The target was a bAvd-like domain-containing protein from the Patescibacteria group, and the sequence used may represent a single domain. The site was a mostly helical surface, addressed by a 73-residue minibinder. All structures and changes in binding described here were computed; none was measured.

Target sequence: MLTGKENHTHTLPKFDIPILQKLYEFYGLLYQYLKIFPKKDRYSLGQKLESISLDIIESTFEIPRKKGQDKISLLQEASGKLDLLKFLIRLAKDTQALDNKKYVTLEEALQEIGRMLGGWLRATQEKQLPS

Starting binder sequence: EKITIKEAKKIIFKASKKLKKLVEKKGGEDEEEAEDRMYQYEGLAEYKFDKLPSGKISLPDFINFYISLLKSQ

Structure prediction before any mutation:
């Protein structure tokens, strides 16, 4: 066990938003895989993948500060961006920017993220319904 | 004895509501932050149960799996 002054600071900061932990890990994998994208794809598909991923991460900081319909709207927007991200990751495999093993790794991470986001959206919507 | 994954999902949902009330009492965390955290874990737990190959799980194994999922954070 570590006994020093937190010398293992490479671990993620404590996030009170569990989906953010998963997104951080996903982004780390994406970042490494983008280094080996074919050059023709890095500044088009690769940049799009990065941009959407960072947009979703930004949403996880905004959503907890909203209430009611504004919170639901942000959750729905994040869900749409995640659907696009899943499609573009599949496109990266189909155009051979990712091999199948890397695709499966990213896709499985996105499935977990999607189910966390879906659970969050559903429960938030149910909270707003009249009992 | 074993229950279906569908039955396990219903138990998680009911238990999560009760667990939410218990965790709301943490200092330094407001009620909505605790709820948001729980809702995210509920979704993840459902996903991991959907991947079980048998489609059934014993109640003790279900409880242990759910507890371990909550501790993985």
């Amino acid at each position: 066990m570590l006994t020093g002054k937190e010398n293992h600071t490479h671990t993620l900061p404590k996030f009170d938003i569990p989906i953010l932990q998963k997104l951080y890990e996903f982004y780390g994998l994406l970042y490494q895989y983008l280094k080996i994208f074919p050059k023709k794809d890095r500044y088009s598909l690769g940049q799009k993948l990065e941009s959407i991923s960072l947009d979703i991460i930004e949403s996880t900081f905004e959503i907890p500060r909203k209430k009611g319909q504004d919170k639901i709207s942000l959750l729905q927007e994040a869900s749409g961006k995640l659907d696009l991200l899943k499609f573009l990751i599949r496109l990266a495999k189909d155009t051979q920017a990712l091999d199948n093993k890397k695709y499966v790794t990213l896709e499985e991470a996105l499935q977990e993220i999607g189910r966390m986001l879906g659970g969050w959206l559903r429960a938030t919507q149910e909270k707003q319904l009249p009992s | 004895e074993k229950i279906t994954i569908k039955e396990a999902k219903k138990i998680i949902f009911k238990a999560s509501k009760k667990l939410k009330k218990l965790v709301e009492k943490k200092g330094g965390e407001d009620e909505e932050e605790a709820e948001d955290r729980m809702y995210q874990y509920e979704g993840l737990a459902e996903y991991k149960f959907d991947k079980l190959p048998s489609g059934k799980i014993s109640l003790p194994d279900f409880i242990n799996f759910y507890i371990s999922l909550l501790k993985s954070q």

Target P18, I19, M116, W120 and A123 formed a nonpolar patch, bordered by basic K67, K71, R115, R122 and K127 and acidic E112 and E126. The starting binder met this surface with its second helix. Substitutions always refer to the binder, and each variant was built on and compared with the baseline, the best design up to that point.

R37L/Y41L was predicted to be harmful to binding. Both original side chains had rested against target P18, and the variant could not be placed reliably on the target. Leucine may have lacked the reach to cover the proline, although the two effects were not separable.

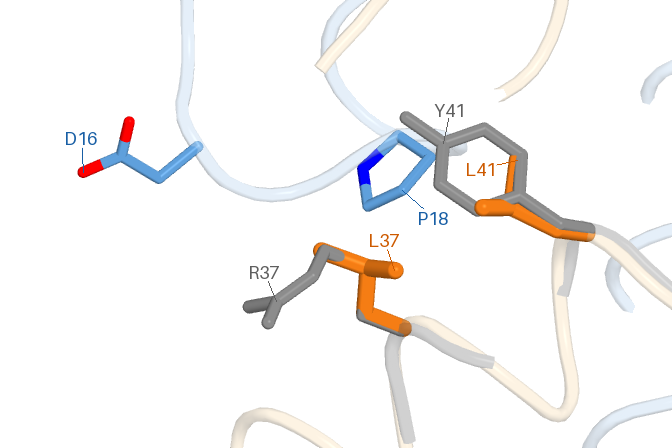
R37L/Y41L near target D16 and P18, with old side chains in gray, new ones in orange and target residues in blue. The close-ups each come from a single predicted structure, whose polar contacts are dashed; the description keeps to bonds found in a majority of the models.

In the G27K/D30S variant, the modelled association was stronger than in the baseline. Neither loop position touched the target consistently before or after, and the salt bridge from binder E32 to target K67 was lost, so the contacts did not explain the gain. This variant became the baseline.

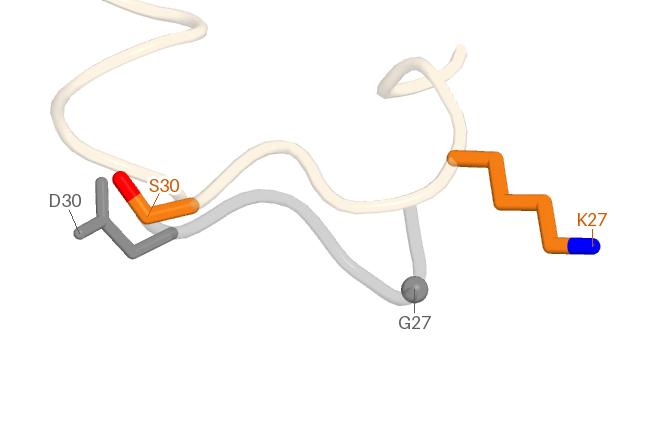
G27K/D30S, with no target residue near enough to be drawn.

Q40N was computed to reduce affinity greatly. Binder Q40 had lain against target P18, I19, M116 and W120 and hydrogen-bonded to the I19 backbone, whereas N40 gave no dependable pose. Asparagine retains the amide but is one methylene shorter, so it probably neither reached that backbone nor filled the nonpolar patch.

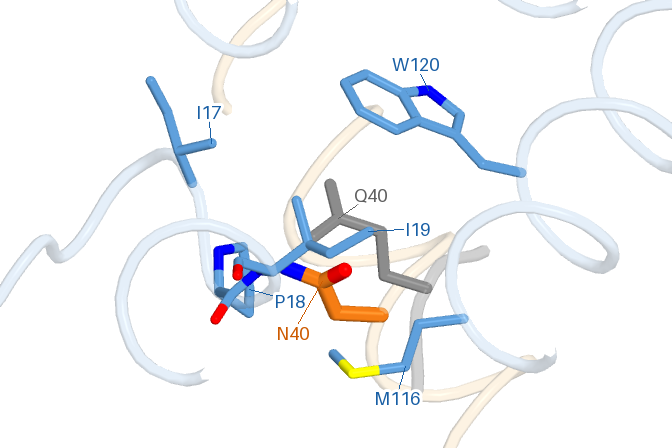
Q40N, superimposed on the earlier design's pose, with target I17, P18, I19, M116 and W120.

K9R/D50E yielded a tighter predicted binder. Binder E50 retained the salt bridge that D50 had made with target R115, perhaps with better geometry given its extra length. In the first helix, K9 had made no consistent contact, while R9 approached the like-charged R115, which offered no obvious advantage. Neither substitution could be credited alone, and both were carried forward.

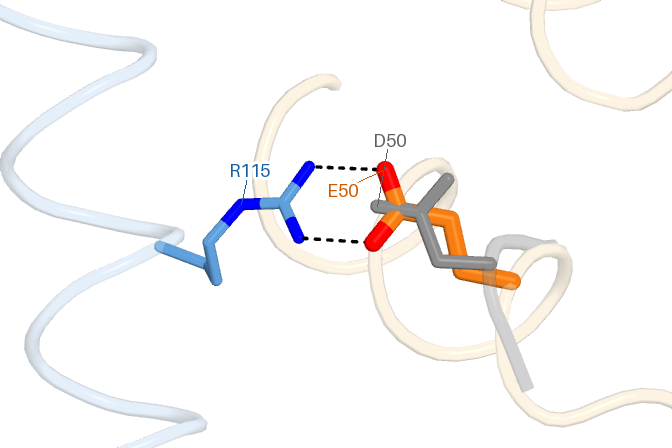
D50E beside target R115.

R37Q/Q40L was very harmful to predicted binding. It replaced a binder residue covering target P18 and the glutamine at the centre of the patch, and no reliable complex was obtained. Leucine cannot form the hydrogen bond to target I19 and may have fitted poorly, but R37Q could also have been responsible.

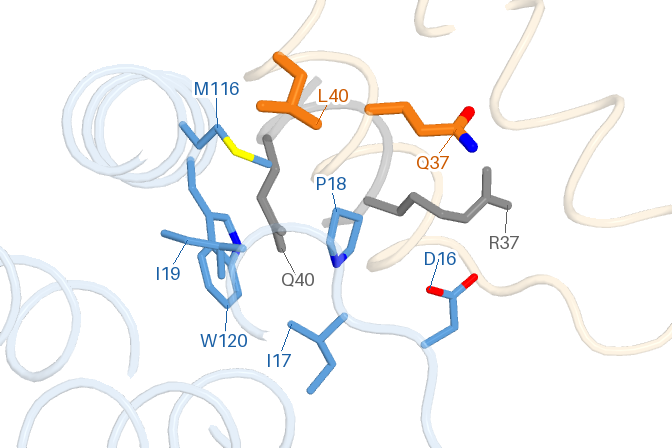
R37Q/Q40L, superimposed on the earlier design's pose, with target D16, I17, P18, I19, M116 and W120.

With D36M/Y47T, the computed interaction was much weaker than the baseline's, and the binding mode was uncertain. Binder D36 had paired with target K71 and both touched and hydrogen-bonded to W120, while Y47 had covered Q111, E112 and R115. Methionine lacks the carboxylate and threonine the broad ring, so either loss may have been costly.

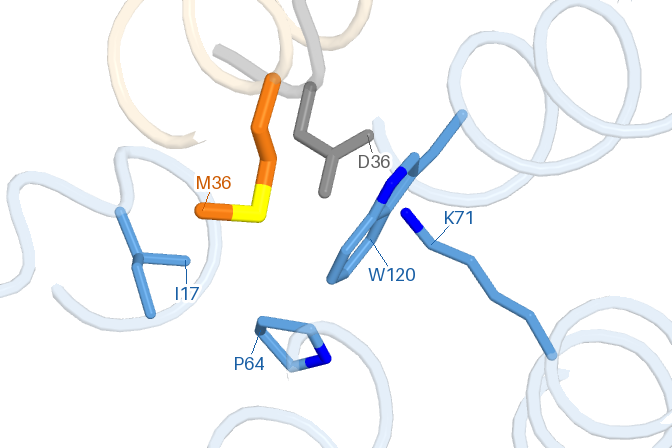
D36M with target I17, P64, K71 and W120.

E35L/G43E caused a large drop in predicted affinity and left the pose unresolved. Binder E35 had formed a salt bridge with target K127, and G43 had just grazed R115, M116 and G119. Besides the lost charge pair, a side chain at position 43 may have crowded a place where the helices approached closely.

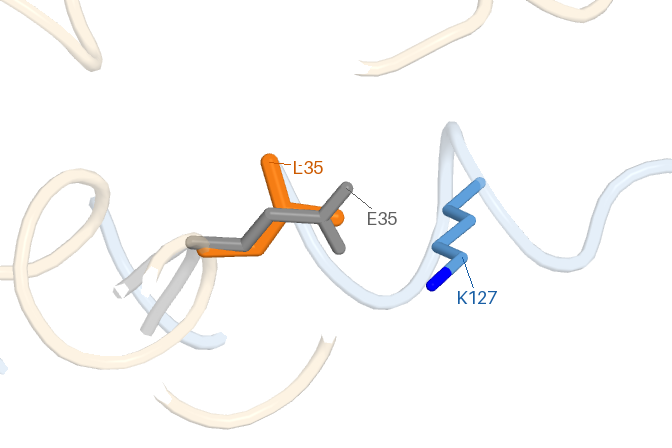
E35L beside target K127.

R37F gave a looser binder in the model. Binder R37 had contacted target P18, and F37 extended this to D16 and I17, so broader contact did not bring a better outcome. Arginine's charge may have suited the neighbourhood of acidic D16 better than an aromatic ring did.

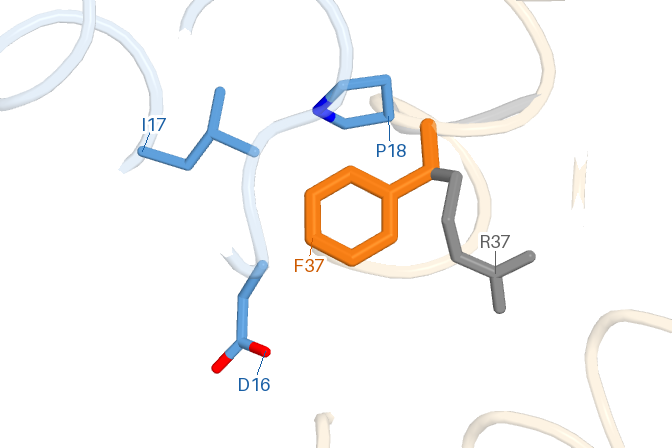
R37F with target D16, I17 and P18.

R37I/L44Q was predicted to be severely detrimental. Binder R37 had adjoined target P18 and L44 had leaned on E112 and M116, but the variant had no trustworthy placement. A polar amide beside the methionine was a plausible cause, though not distinguishable from the loss of arginine.

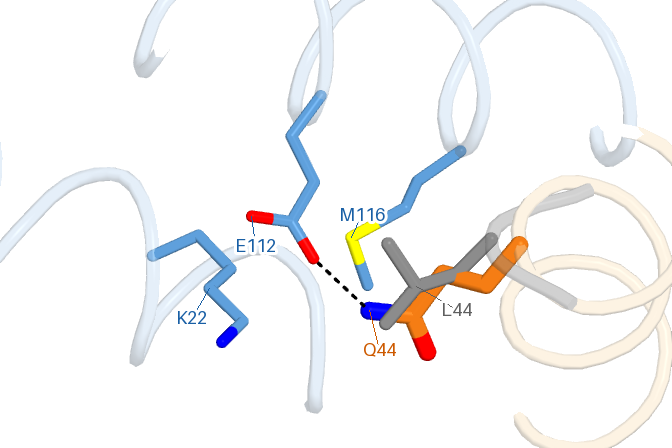
L44Q with target K22, E112 and M116.

In the L44N variant, binding was expected to be far weaker than in the baseline, again without a settled pose. This single substitution isolated position 44. It suggested that leucine's nonpolar contact with target M116 and the stem of E112 could not be supplied by a short polar group.

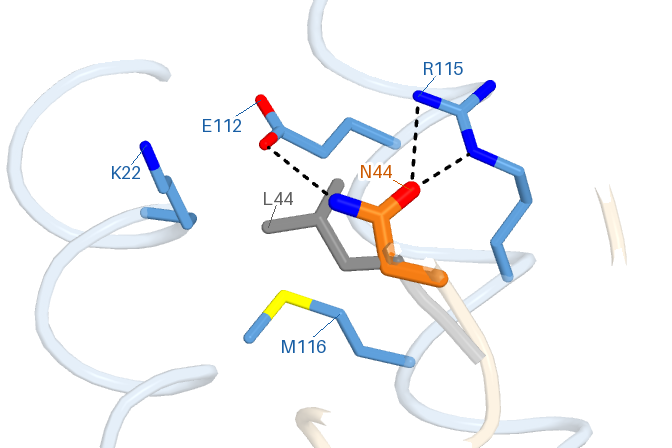
L44N with target K22, E112, R115 and M116.

K26E/E32L was an affinity-reducing change in the calculations. Binder K26 had lain against target D16 and formed a salt bridge with it, whereas E26 made no lasting contact. E32 had only brushed target K67 and K127, and L32 was similarly marginal, although it also neared P64 and K71. Charge reversal beside D16 seemed the likelier cause, but was not tested alone.

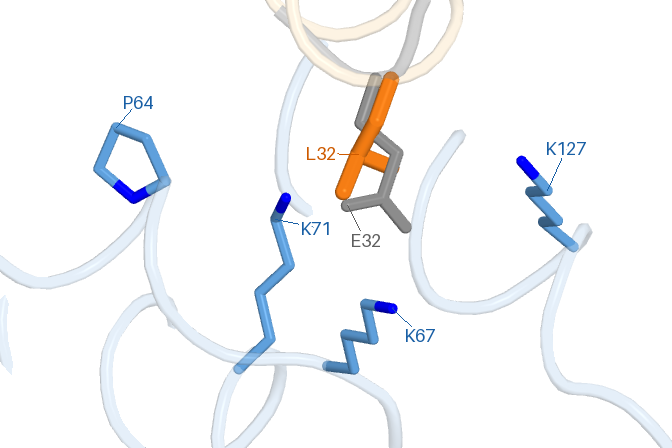
E32L with target P64, K67, K71 and K127.

D36T/L44K yielded a much looser predicted binder, for which no credible pose emerged. Threonine could not reproduce the salt bridge from binder D36 to target K71, and lysine put a charge where L44 had met M116. Any attraction to nearby target E112 apparently did not compensate.

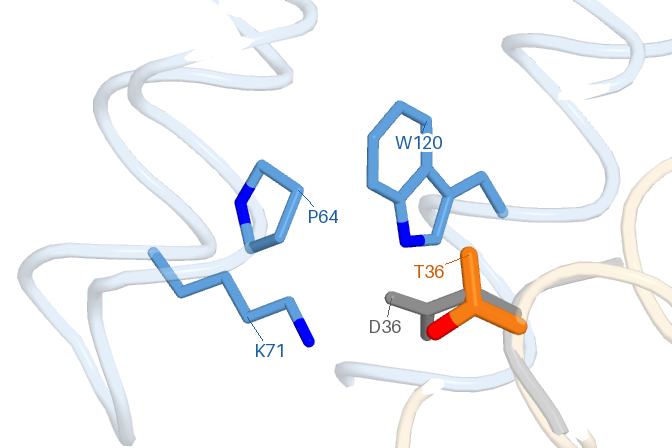
D36T with target P64, K71 and W120.

E35Q/Y41M was essentially inconsequential for predicted binding. Binder Q35 replaced the salt bridge to target K127 with a hydrogen bond, and M41 preserved the tyrosine's contact with P18, although binder Q40 lost its own contact with that proline. Both positions appeared to tolerate substitutes that maintained their interactions. The baseline was retained.

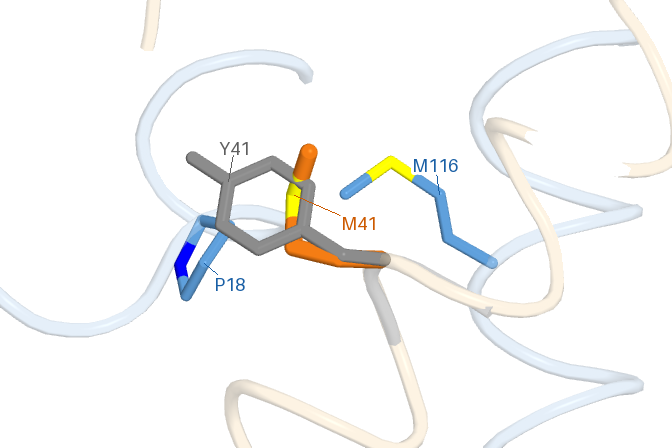
Y41M with target P18 and M116.

For G43Q/E50W, the modelled association was far weaker than the baseline's, and the complex was poorly defined. Tryptophan removed the acid that had paired with target R115, while glutamine added bulk facing R115, M116 and G119. Crowding at binder position 43 would fit both this result and E35L/G43E, although neither variant isolated it.

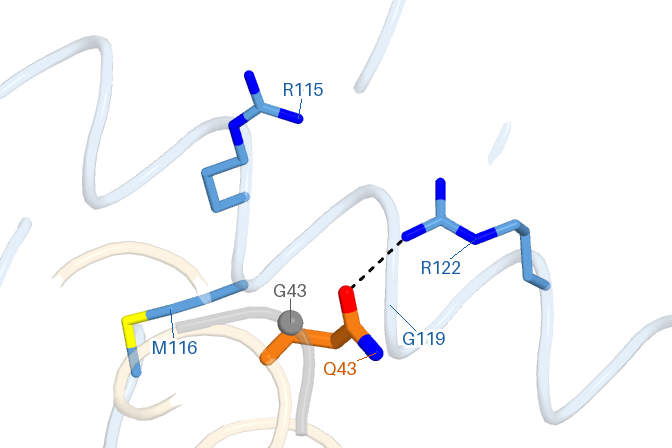
G43Q with target R115, M116, G119 and R122.

E50Q lowered the computed affinity. The salt bridge to target R115 became a hydrogen bond, and binder E46 also lost its salt bridge to that arginine. Because glutamine is nearly the same size as glutamate, the result pointed to the negative charge as the useful feature.

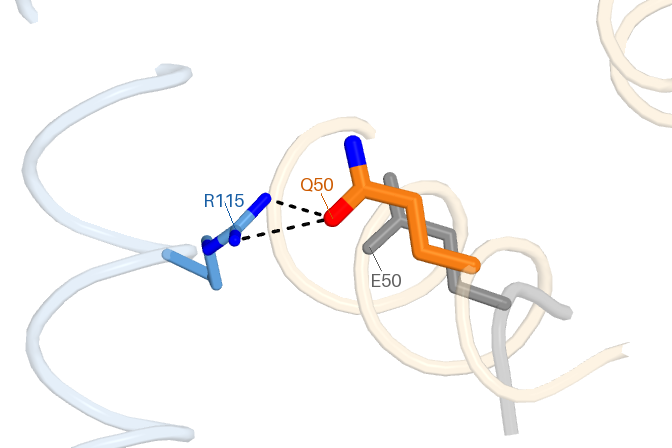
E50Q beside target R115.

R37Y/E50A produced a weaker binder by prediction. Like phenylalanine, binder Y37 spread from target P18 onto D16 and I17. A50 made no persistent contact, and the bridge from binder E46 to target R115 disappeared again. The outcome agreed with the single substitutions at both positions.

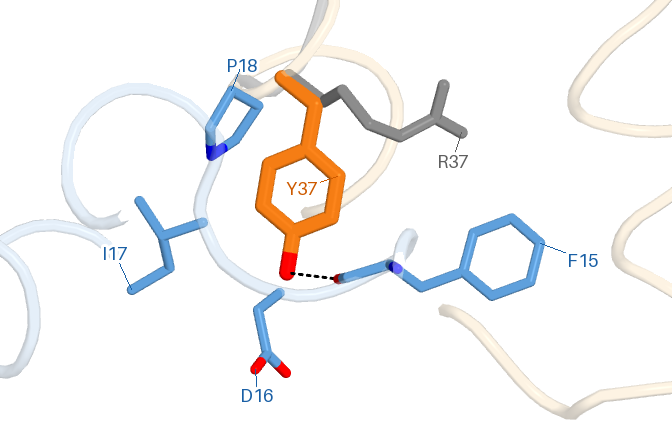
R37Y with target F15, D16, I17 and P18.

Y39W/Q40V was strongly unfavorable for computed binding and gave no well-determined pose. Binder Y39 had sat against target W120 and A123, where tryptophan may have been too large. Valine gave up the hydrogen bond to target I19 and may have been too small for the patch. Their contributions could not be separated.

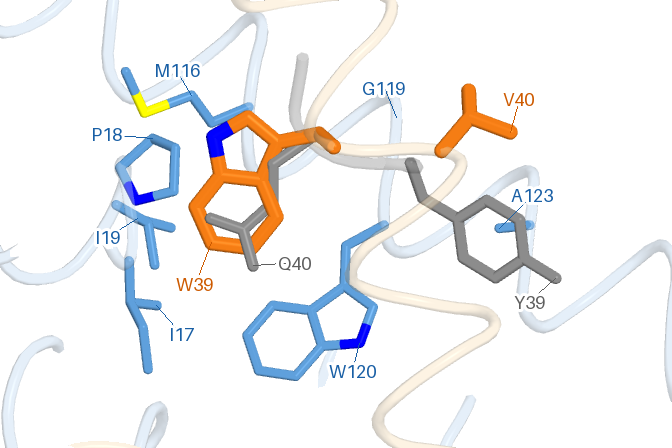
Y39W/Q40V with target I17, P18, I19, M116, G119, W120 and A123.

In the Q40I variant, predicted binding was much stronger than in the baseline. Binder I40 nestled against target P18, M116 and W120, giving up the glutamine's interactions with I19. Elsewhere, binder K10 gained a salt bridge to target E126, F13 met A123 and E35 settled against K127, while the bridge from binder K48 to target E112 was lost. Isoleucine probably fitted the nonpolar patch well enough to reseat the binder and engage its first helix. The leucine and valine variants had fared badly, which could reflect a need for this particular shape or their accompanying substitutions. Q40I was carried forward.

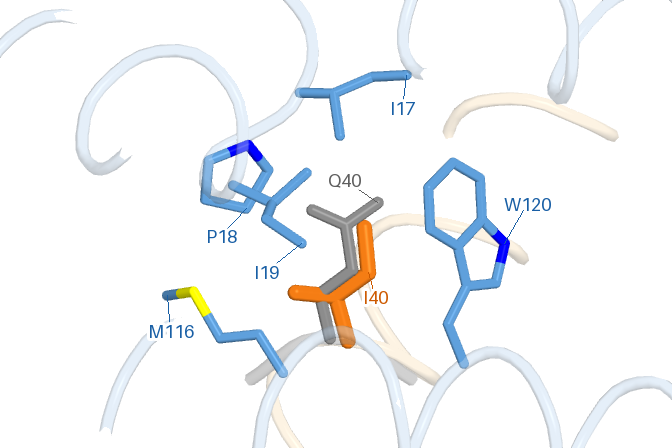
Q40I with target I17, P18, I19, M116 and W120.

R37F/Y39F sharply reduced the expected affinity, and its pose could not be established. Binder R37 had touched target P18, and Y39 had contacted W120 and A123. R37F alone had cost less, hinting that the Y39 hydroxyl mattered, but that comparison involved an earlier baseline and the contacts showed no role for the hydroxyl.

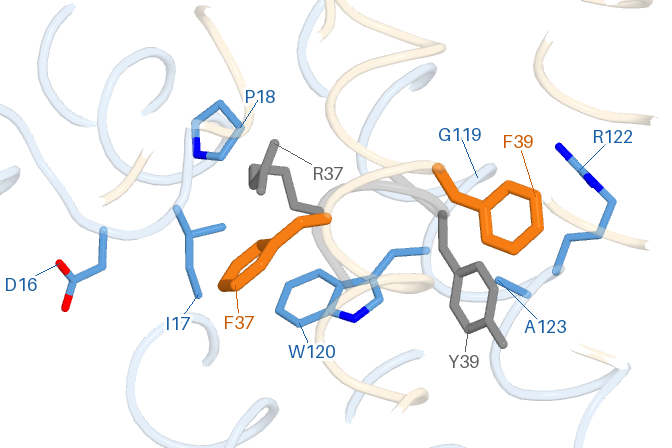
R37F/Y39F with target D16, I17, P18, G119, W120, R122 and A123.

The best design overall was K9R/G27K/D30S/Q40I/D50E, predicted with a confident interface to bind far better than the starting design. In this complex, binder R9 lay against the like-charged target R122 and joined K10 in pairing with E126, while binder E32 again bridged to target K67.

Final binder sequence: EKITIKEARKIIFKASKKLKKLVEKKKGESEEEAEDRMYIYEGLAEYKFEKLPSGKISLPDFINFYISLLKSQ

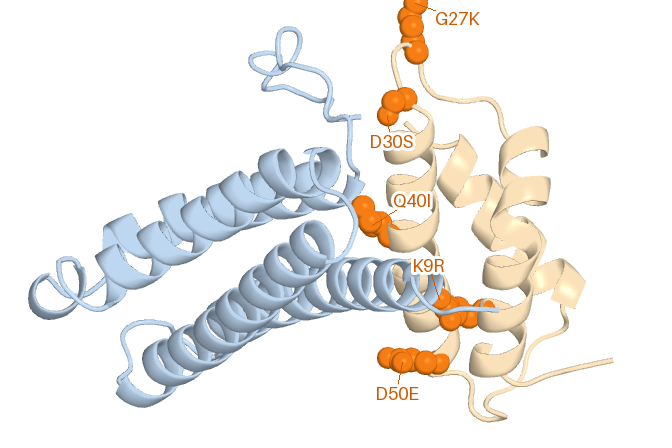
The whole final complex, with the target in pale blue, the binder in pale orange and side chains differing from the start as orange spheres.

The predictions favored a nonpolar centre bordered by complementary charges. The clearest preferences were isoleucine at binder position 40, against target P18, M116 and W120, and leucine at 44, against M116 and E112. At the border, they favored an acid at binder position 50 for target R115, alongside E46 reaching R115 and R122, and arginine over phenylalanine at 37. Evidence from paired substitutions also supported keeping binder D36 for target K71 and W120, K26 for target D16, tyrosines at 39 and 47, and glycine at 43. Positions 35 and 41 jointly accepted glutamine and methionine. The changes to avoid were short polar residues at 40 or 44, neutralization of 50, aromatic rings at 37 and, less certainly, added bulk at 43.